The starting design is an antibody Fv modelled against the general stress protein CsbD from a Betaproteobacteria bacterium.

Target: MEWHRIAGDWQHFKGNALRHWRRLTAEQVDAIAGKRAELASEIQQAYRLSSEQAEKQLTAWQQAQKERQPLK

Starting design: VH: EVQLQQSGAELVKPGSSVKISCKTSGDPSKYLSLNWVKQSHGKSLEWIGNIDPEDGFTRYNQKFKGKATLTVDKSSSTAYIQLNSLTSEDSAVYYCARQVLPKRKSLARVIAYWGQGTTLTVSS VL: DIVMTQSPASLSASVGDTVTITCRASEFINKRLTWYQQKQGGSPQLLVYAATNKLDAVPSRFSGSGSGTQFSLKINRLQPEDFGTYYCQHQLFGRAAFGGGTKLEIK

Residues are numbered sequentially along each chain. Heavy-chain CDR-H2 surrounds the target's loop residues Arg22 and Arg23, CDR-H3 lies along the helix carrying Lys14, Leu18 and Arg19, and the light chain gathers around the target's Glu27. All structures and binding effects here are computed, not measured.

## Step 1: Heavy-chain aromatics

Problem: Is predicted binding tighter or looser after heavy-chain Tyr31Asp and Phe57Tyr?

Solution: Tighter, and both carry forward into the running best. Position 31 keeps its backbone hydrogen bond to the target's Arg22, and Tyr57 rests against Arg23 as phenylalanine does. Added negative charge may suit these arginines, but the unchanged contacts don't explain the gain.

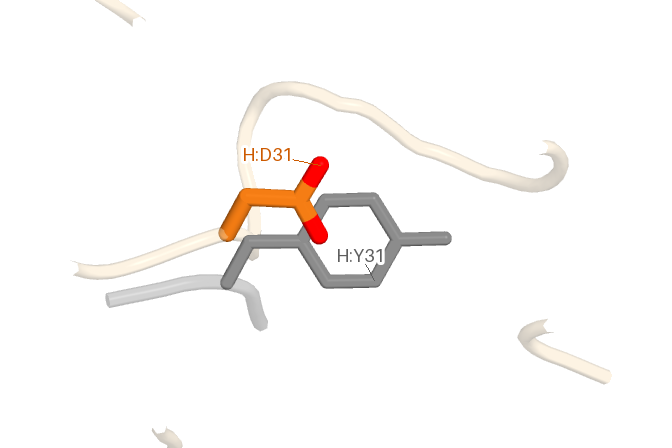
Heavy-chain Tyr31Asp, old side chain gray and new orange, with no target residue (blue in these close-ups) near enough to draw. The close-ups each come from a single predicted structure, whose polar contacts are dashed; the description keeps to bonds found in a majority of the models.

## Step 2: Both ends of the site

Problem: Is predicted binding better after heavy-chain Asp55Thr and light-chain Phe93Asp, or not?

Solution: Not. It's far worse, and the variant cannot be placed reliably. Threonine cannot reproduce Asp55's salt bridge with the target's Arg23. Aspartate at 93 brings an acid to where phenylalanine lies against the target's Glu27, inviting repulsion.

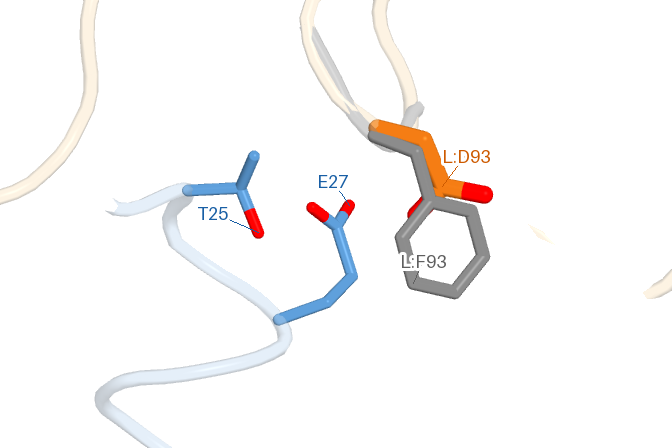
Light-chain Phe93Asp, laid onto the earlier pose, beside target Thr25 and Glu27.

## Step 3: Changing charges

Problem: Is the binder expected to bind better with heavy-chain Arg109Asp and light-chain Leu92Lys?

Solution: No, much worse, with no dependable pose. Arg109 hydrogen-bonds to the target's backbone at Leu18, Arg22 and Leu24, and short aspartate cannot donate those bonds. Lysine might complement the target's Glu27, which Leu92 touches, but any benefit is hidden.

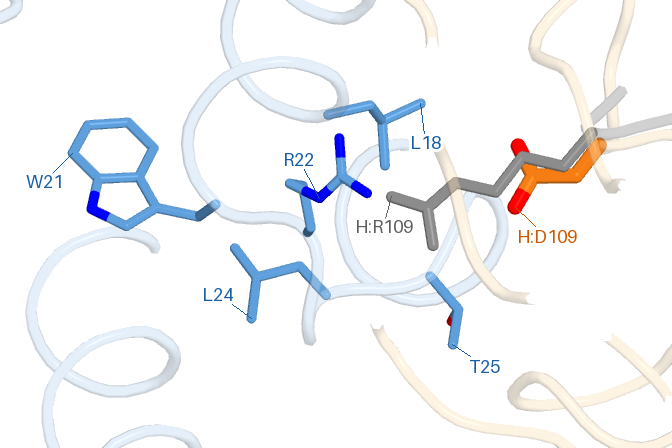
Heavy-chain Arg109Asp with target Leu18, Trp21, Arg22, Leu24 and Thr25.

## Step 4: CDR-H2 and CDR-H3

Problem: Suppose heavy-chain Asp55Pro, Lys103His and Arg104Ser are present. Is the predicted binder poorer?

Solution: Yes, far poorer, and its placement is uncertain. In the running best, Lys103 has no steady contact and Arg104 only grazes the target's His12 and Arg19. Losing Asp55's salt bridge is the likelier cause, and proline may also distort the loop.

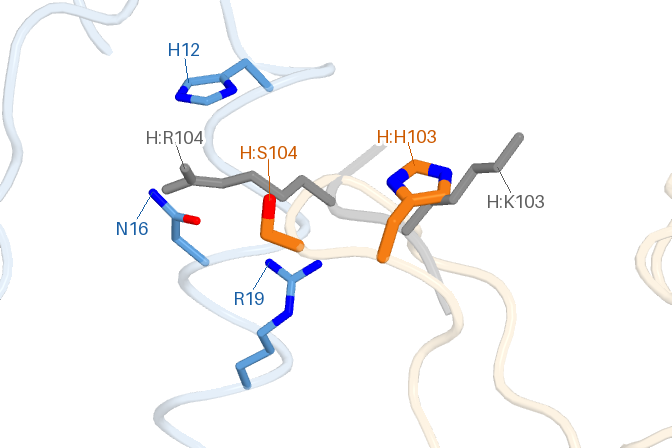
Heavy-chain Arg104Ser and Lys103His, laid onto the earlier pose, with target His12, Asn16 and Arg19.

## Step 5: Beside Arg22

Problem: Tighter or looser predicted binding after heavy-chain Asp52Tyr and Lys103Glu?

Solution: Looser, with no trustworthy pose. Asp52 forms a salt bridge with the target's Arg22, which bulky, neutral tyrosine cannot replace. That probably matters more than reversing the charge of Lys103, which lacks a regular partner.

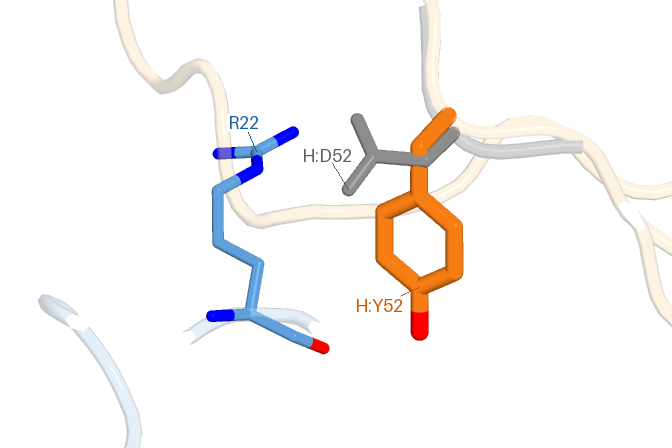
Heavy-chain Asp52Tyr, laid onto the earlier pose, beside target Arg22.

## Step 6: CDR-H3 and CDR-L1

Problem: Is predicted binding better after heavy-chain Ala112Asp and light-chain Arg32Tyr, or not?

Solution: Not. It's worse, and the pose is unresolved. Tyrosine gives up Arg32's salt bridge with the target's Glu27. Ala112 has no consistent target contact, but a charge there could disturb CDR-H3, so either replacement may be responsible.

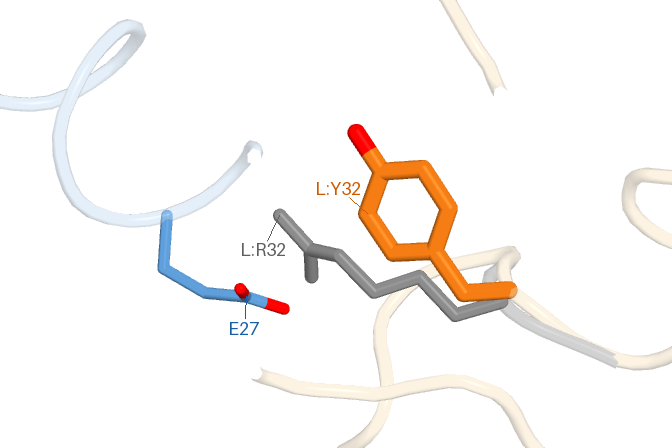
Light-chain Arg32Tyr, laid onto the earlier pose, beside target Glu27.

## Step 7: Serine and isoleucine

Problem: Do heavy-chain Asp55Ser and light-chain Leu92Ile improve predicted binding?

Solution: No, it is far worse, with no settled placement. Isoleucine keeps a hydrophobic side chain where Leu92 meets the target's Glu27, while serine removes the charge that pairs with Arg23. The recurring loss of Asp55 is the stronger suspect.

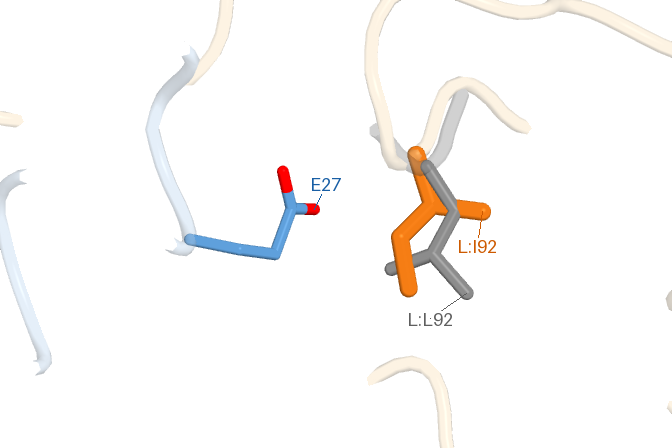
Light-chain Leu92Ile, laid onto the earlier pose, beside target Glu27.

## Step 8: Around the target's Glu27

Problem: Suppose light-chain Arg32Tyr, Leu92Tyr and Phe93Ser are present. Does predicted binding suffer?

Solution: No, it is far better, and all three join the running best. Where leucine meets only the target's Glu27, Tyr92 spans Ala26, Glu27 and Asp30, hydrogen-bonding to Asp30 and, backbone to backbone, to Glu27. Tyr32 trades the salt bridge for contact with Ala26, and Ser93 merely brushes Thr25 and Glu27. Light-chain Asn30 also gains a hydrogen bond to the target's Asp30.

Rings with hydroxyls seem to suit this partly acidic helix, although no replacement is isolated. The gain comes despite light-chain Glu27 nearing the target's Glu27 and heavy-chain Leu107 losing contact with Leu18.

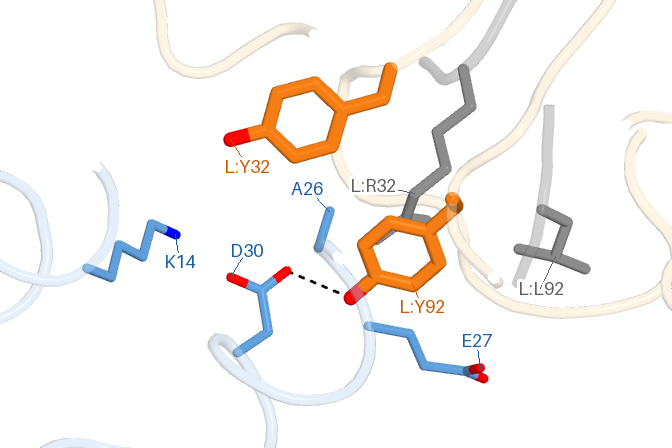
Light-chain Leu92Tyr and Arg32Tyr with target Lys14, Ala26, Glu27 and Asp30.

## Step 9: Near Arg19 and Arg22

Problem: Tighter or looser predicted binding after heavy-chain Leu32Ile and Ser106Gln?

Solution: Neither, really, so the running best stays. Position 32 gains a backbone hydrogen bond to the target's Arg22, while position 106 loses one to Arg19. The two may cancel.

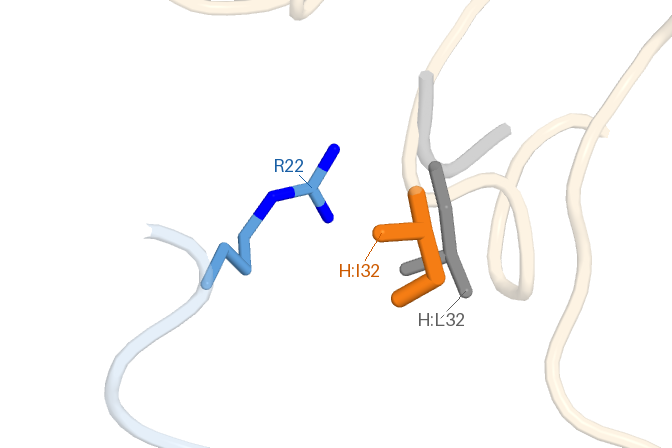
Heavy-chain Leu32Ile beside target Arg22.

## Step 10: Beside Arg23

Problem: Is predicted binding better after heavy-chain Asp55Gly, Tyr57Ile and Ser106Asn, or not?

Solution: Not. It's much worse, and no reliable pose emerges. The target's Arg23 loses both its acidic partner and the ring against it, which probably outweighs any change to Ser106's backbone bond with Arg19.

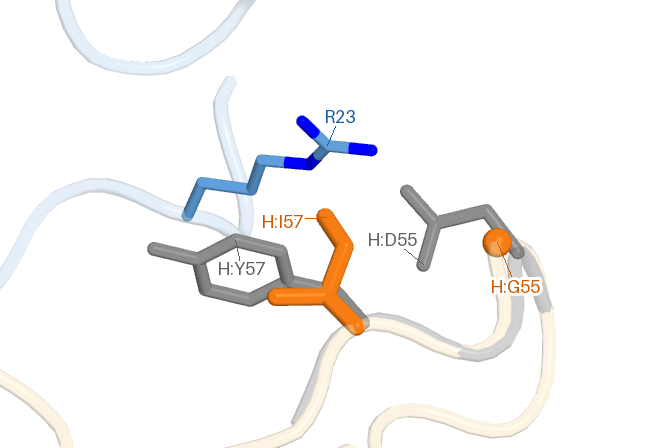
Heavy-chain Tyr57Ile and Asp55Gly, laid onto the earlier pose, beside target Arg23.

## Step 11: Lysine and phenylalanine

Problem: Is the binder expected to bind better with heavy-chain Arg109Lys and light-chain Ser93Phe?

Solution: No, far worse, with an uncertain pose. Lysine keeps the charge but lacks arginine's broad guanidinium group, likely needed to bridge the target's backbone at Leu18 and Leu24. Restoring phenylalanine at 93 could also crowd the new tyrosines.

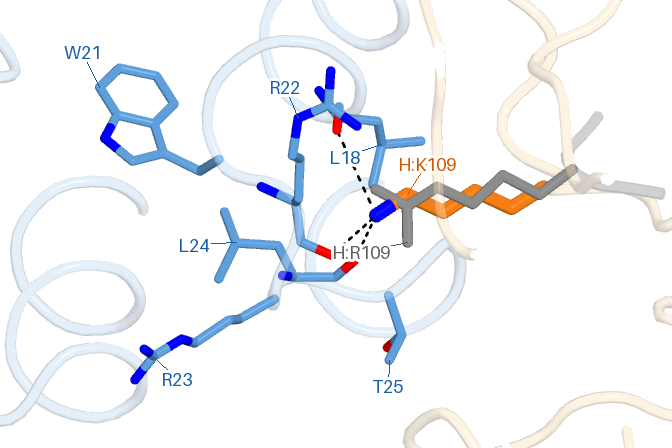
Heavy-chain Arg109Lys with target Leu18 and Trp21 through Thr25.

## Step 12: Within CDR-H3

Problem: Suppose heavy-chain Pro102Gly and Lys105Arg are present. Is the predicted binder poorer?

Solution: Yes, much poorer, and it cannot be positioned with confidence. Contacts explain little, since Pro102 has no steady one and Lys105 only skims the target's Arg19. Glycine may loosen a loop that proline holds in shape.

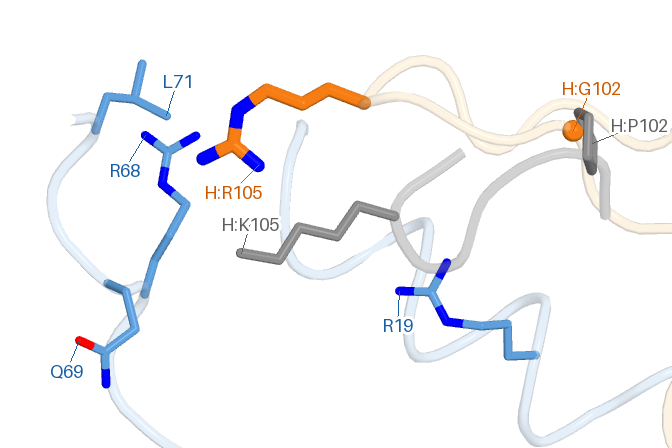
Heavy-chain Lys105Arg and Pro102Gly, laid onto the earlier pose, with target Arg19, Arg68, Gln69 and Leu71.

## Step 13: Two leucines

Problem: Tighter or looser predicted binding after heavy-chain Leu32Tyr and Leu107Ala?

Solution: Tighter, and both enter the running best. Tyr32, like leucine, only grazes the target's Arg22. Ala107 keeps contact with Lys14 but gives up Gly15, while heavy-chain Leu101 gains contact with Leu18, and Arg109 with Arg22. The smaller side chain may let CDR-H3 settle closer, though tyrosine could contribute too.

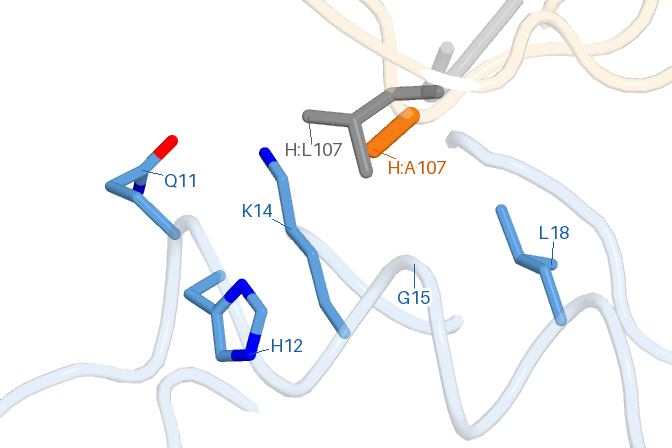
Heavy-chain Leu107Ala with target Gln11, His12, Lys14, Gly15 and Leu18.

## Step 14: Both CDR3 loops

Problem: Is predicted binding better after heavy-chain Leu101Ile and Ala108Ser with light-chain Tyr92Val, or not?

Solution: Not. It's far worse. Positions 101 and 108 keep their contacts, but Val92 reaches only the target's Glu27, losing tyrosine's wider coverage and hydrogen bonds. Light-chain Asn30 loses its bond to the target's Asp30, and light-chain Tyr32 switches its bond from Lys14 to Asp30. The missing ring looks the likeliest cause.

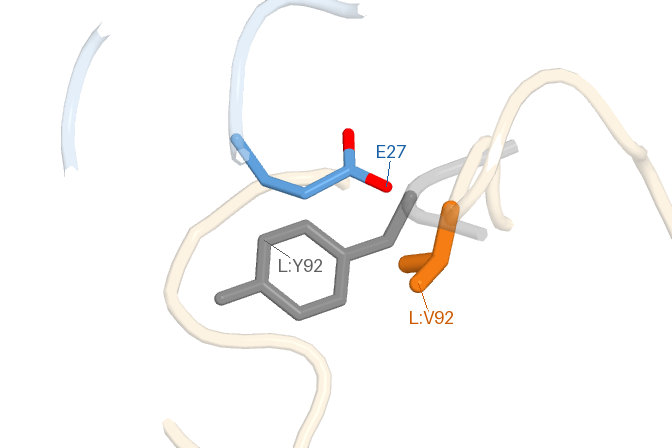
Light-chain Tyr92Val beside target Glu27, with the old binder laid onto the new pose.

## Step 15: Glutamine and phenylalanine

Problem: Do heavy-chain Glu54Gln and Ala108Phe improve predicted binding?

Solution: No, it is much worse. Gln54 stays against the target's Arg22 and adds a hydrogen bond, but lacks glutamate's complementary charge. Phe108 touches Leu18 and Ala26 as lightly as alanine does, and its bulk may shift the loop. Despite new hydrogen bonds elsewhere, heavy-chain Leu101 loses Leu18 and light-chain Tyr32 loses its bond to Lys14.

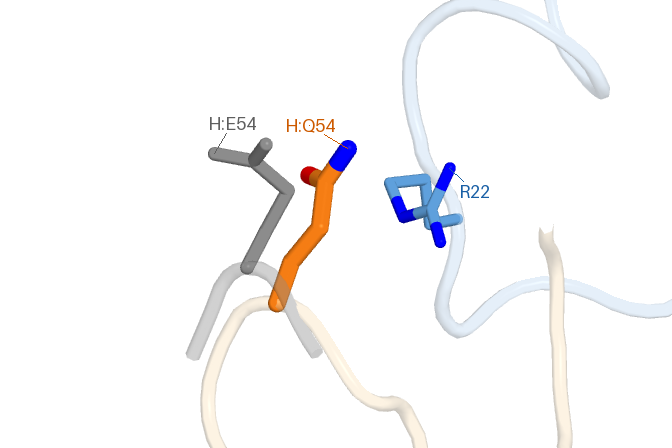
Heavy-chain Glu54Gln beside target Arg22.

## Step 16: Charged side chains

Problem: Suppose heavy-chain Tyr32Asp and light-chain Ser93Arg are present. Does predicted binding suffer?

Solution: Yes, it is poorer. Neither forms a salt bridge: Asp32 still only brushes the target's Arg22, and Arg93 gains a backbone hydrogen bond to Glu27. Light-chain Tyr92 loses Ala26 and light-chain Tyr32 moves from Lys14 to Asp30, suggesting a less favorable fit.

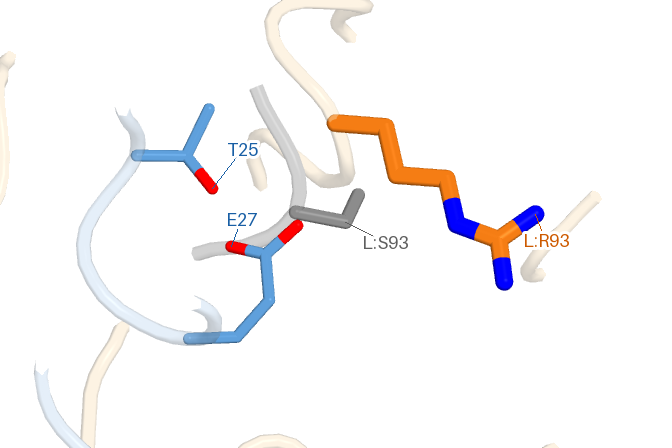
Light-chain Ser93Arg beside target Thr25 and Glu27.

## Step 17: Along CDR-H3

Problem: Tighter or looser predicted binding after heavy-chain Lys105Arg, Ala108Ser and Val110Thr?

Solution: Looser. Arg105 newly grazes the target's His12 and Arg19, Ser108 loses alanine's light contacts, and position 110 still has no steady partner. Heavy-chain Tyr32 and Ser106 gain contacts with Arg19, but Leu101 loses Leu18 and Arg109 no longer lies against Arg22. The more polar loop may sit less snugly.

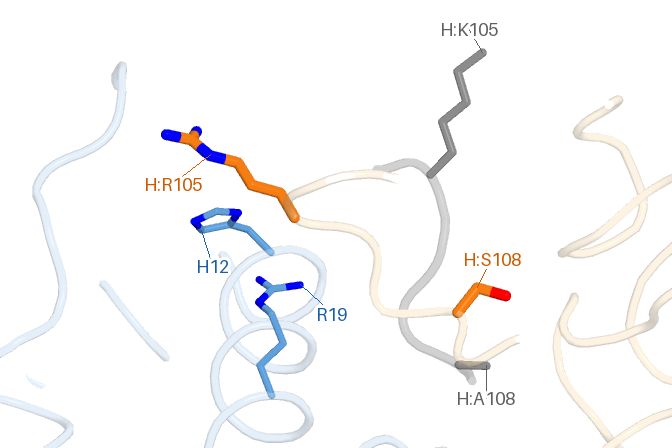
Heavy-chain Lys105Arg and Ala108Ser with target His12 and Arg19, the old binder laid onto the new pose.

## What the predictions favor

The overall best comes from step 13, with a confidently modelled interface and far better predicted binding than the start. It carries heavy-chain Tyr31Asp, Leu32Tyr, Phe57Tyr and Leu107Ala, plus light-chain Arg32Tyr, Leu92Tyr and Phe93Ser.

Final design: VH: EVQLQQSGAELVKPGSSVKISCKTSGDPSKDYSLNWVKQSHGKSLEWIGNIDPEDGYTRYNQKFKGKATLTVDKSSSTAYIQLNSLTSEDSAVYYCARQVLPKRKSAARVIAYWGQGTTLTVSS VL: DIVMTQSPASLSASVGDTVTITCRASEFINKYLTWYQQKQGGSPQLLVYAATNKLDAVPSRFSGSGSGTQFSLKINRLQPEDFGTYYCQHQYSGRAAFGGGTKLEIK

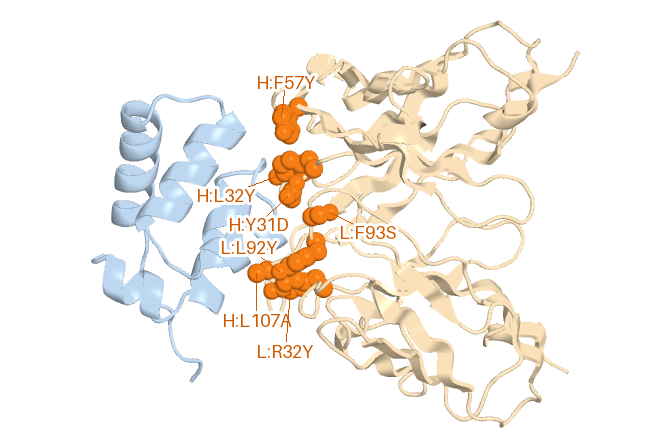
The final complex, target pale blue and binder pale orange, with side chains that differ from the start as orange spheres.

Because replacements come in groups, preferences at single positions are inferences. Around the target's Arg22 and Arg23, the predictions favor heavy-chain acids at 52, 54 and 55, a ring at 57, and Arg59 bonding to the target's backbone. In CDR-H3, they favor Arg109 for the backbone of Leu18 and Leu24, a hydrophobic 101 against Leu18 and Arg19, proline at 102, and alanines at 107 and 108. Around the target's Ala26, Glu27 and Asp30, they favor light-chain tyrosines at 32 and 92 together, with Asn30 and a small Ser93.

They disfavor removing the CDR-H2 acids, replacing heavy-chain Arg109 even with lysine, shrinking light-chain Tyr92, or charging light-chain position 93. An extra hydrogen bond is not enough when neighboring contacts slip.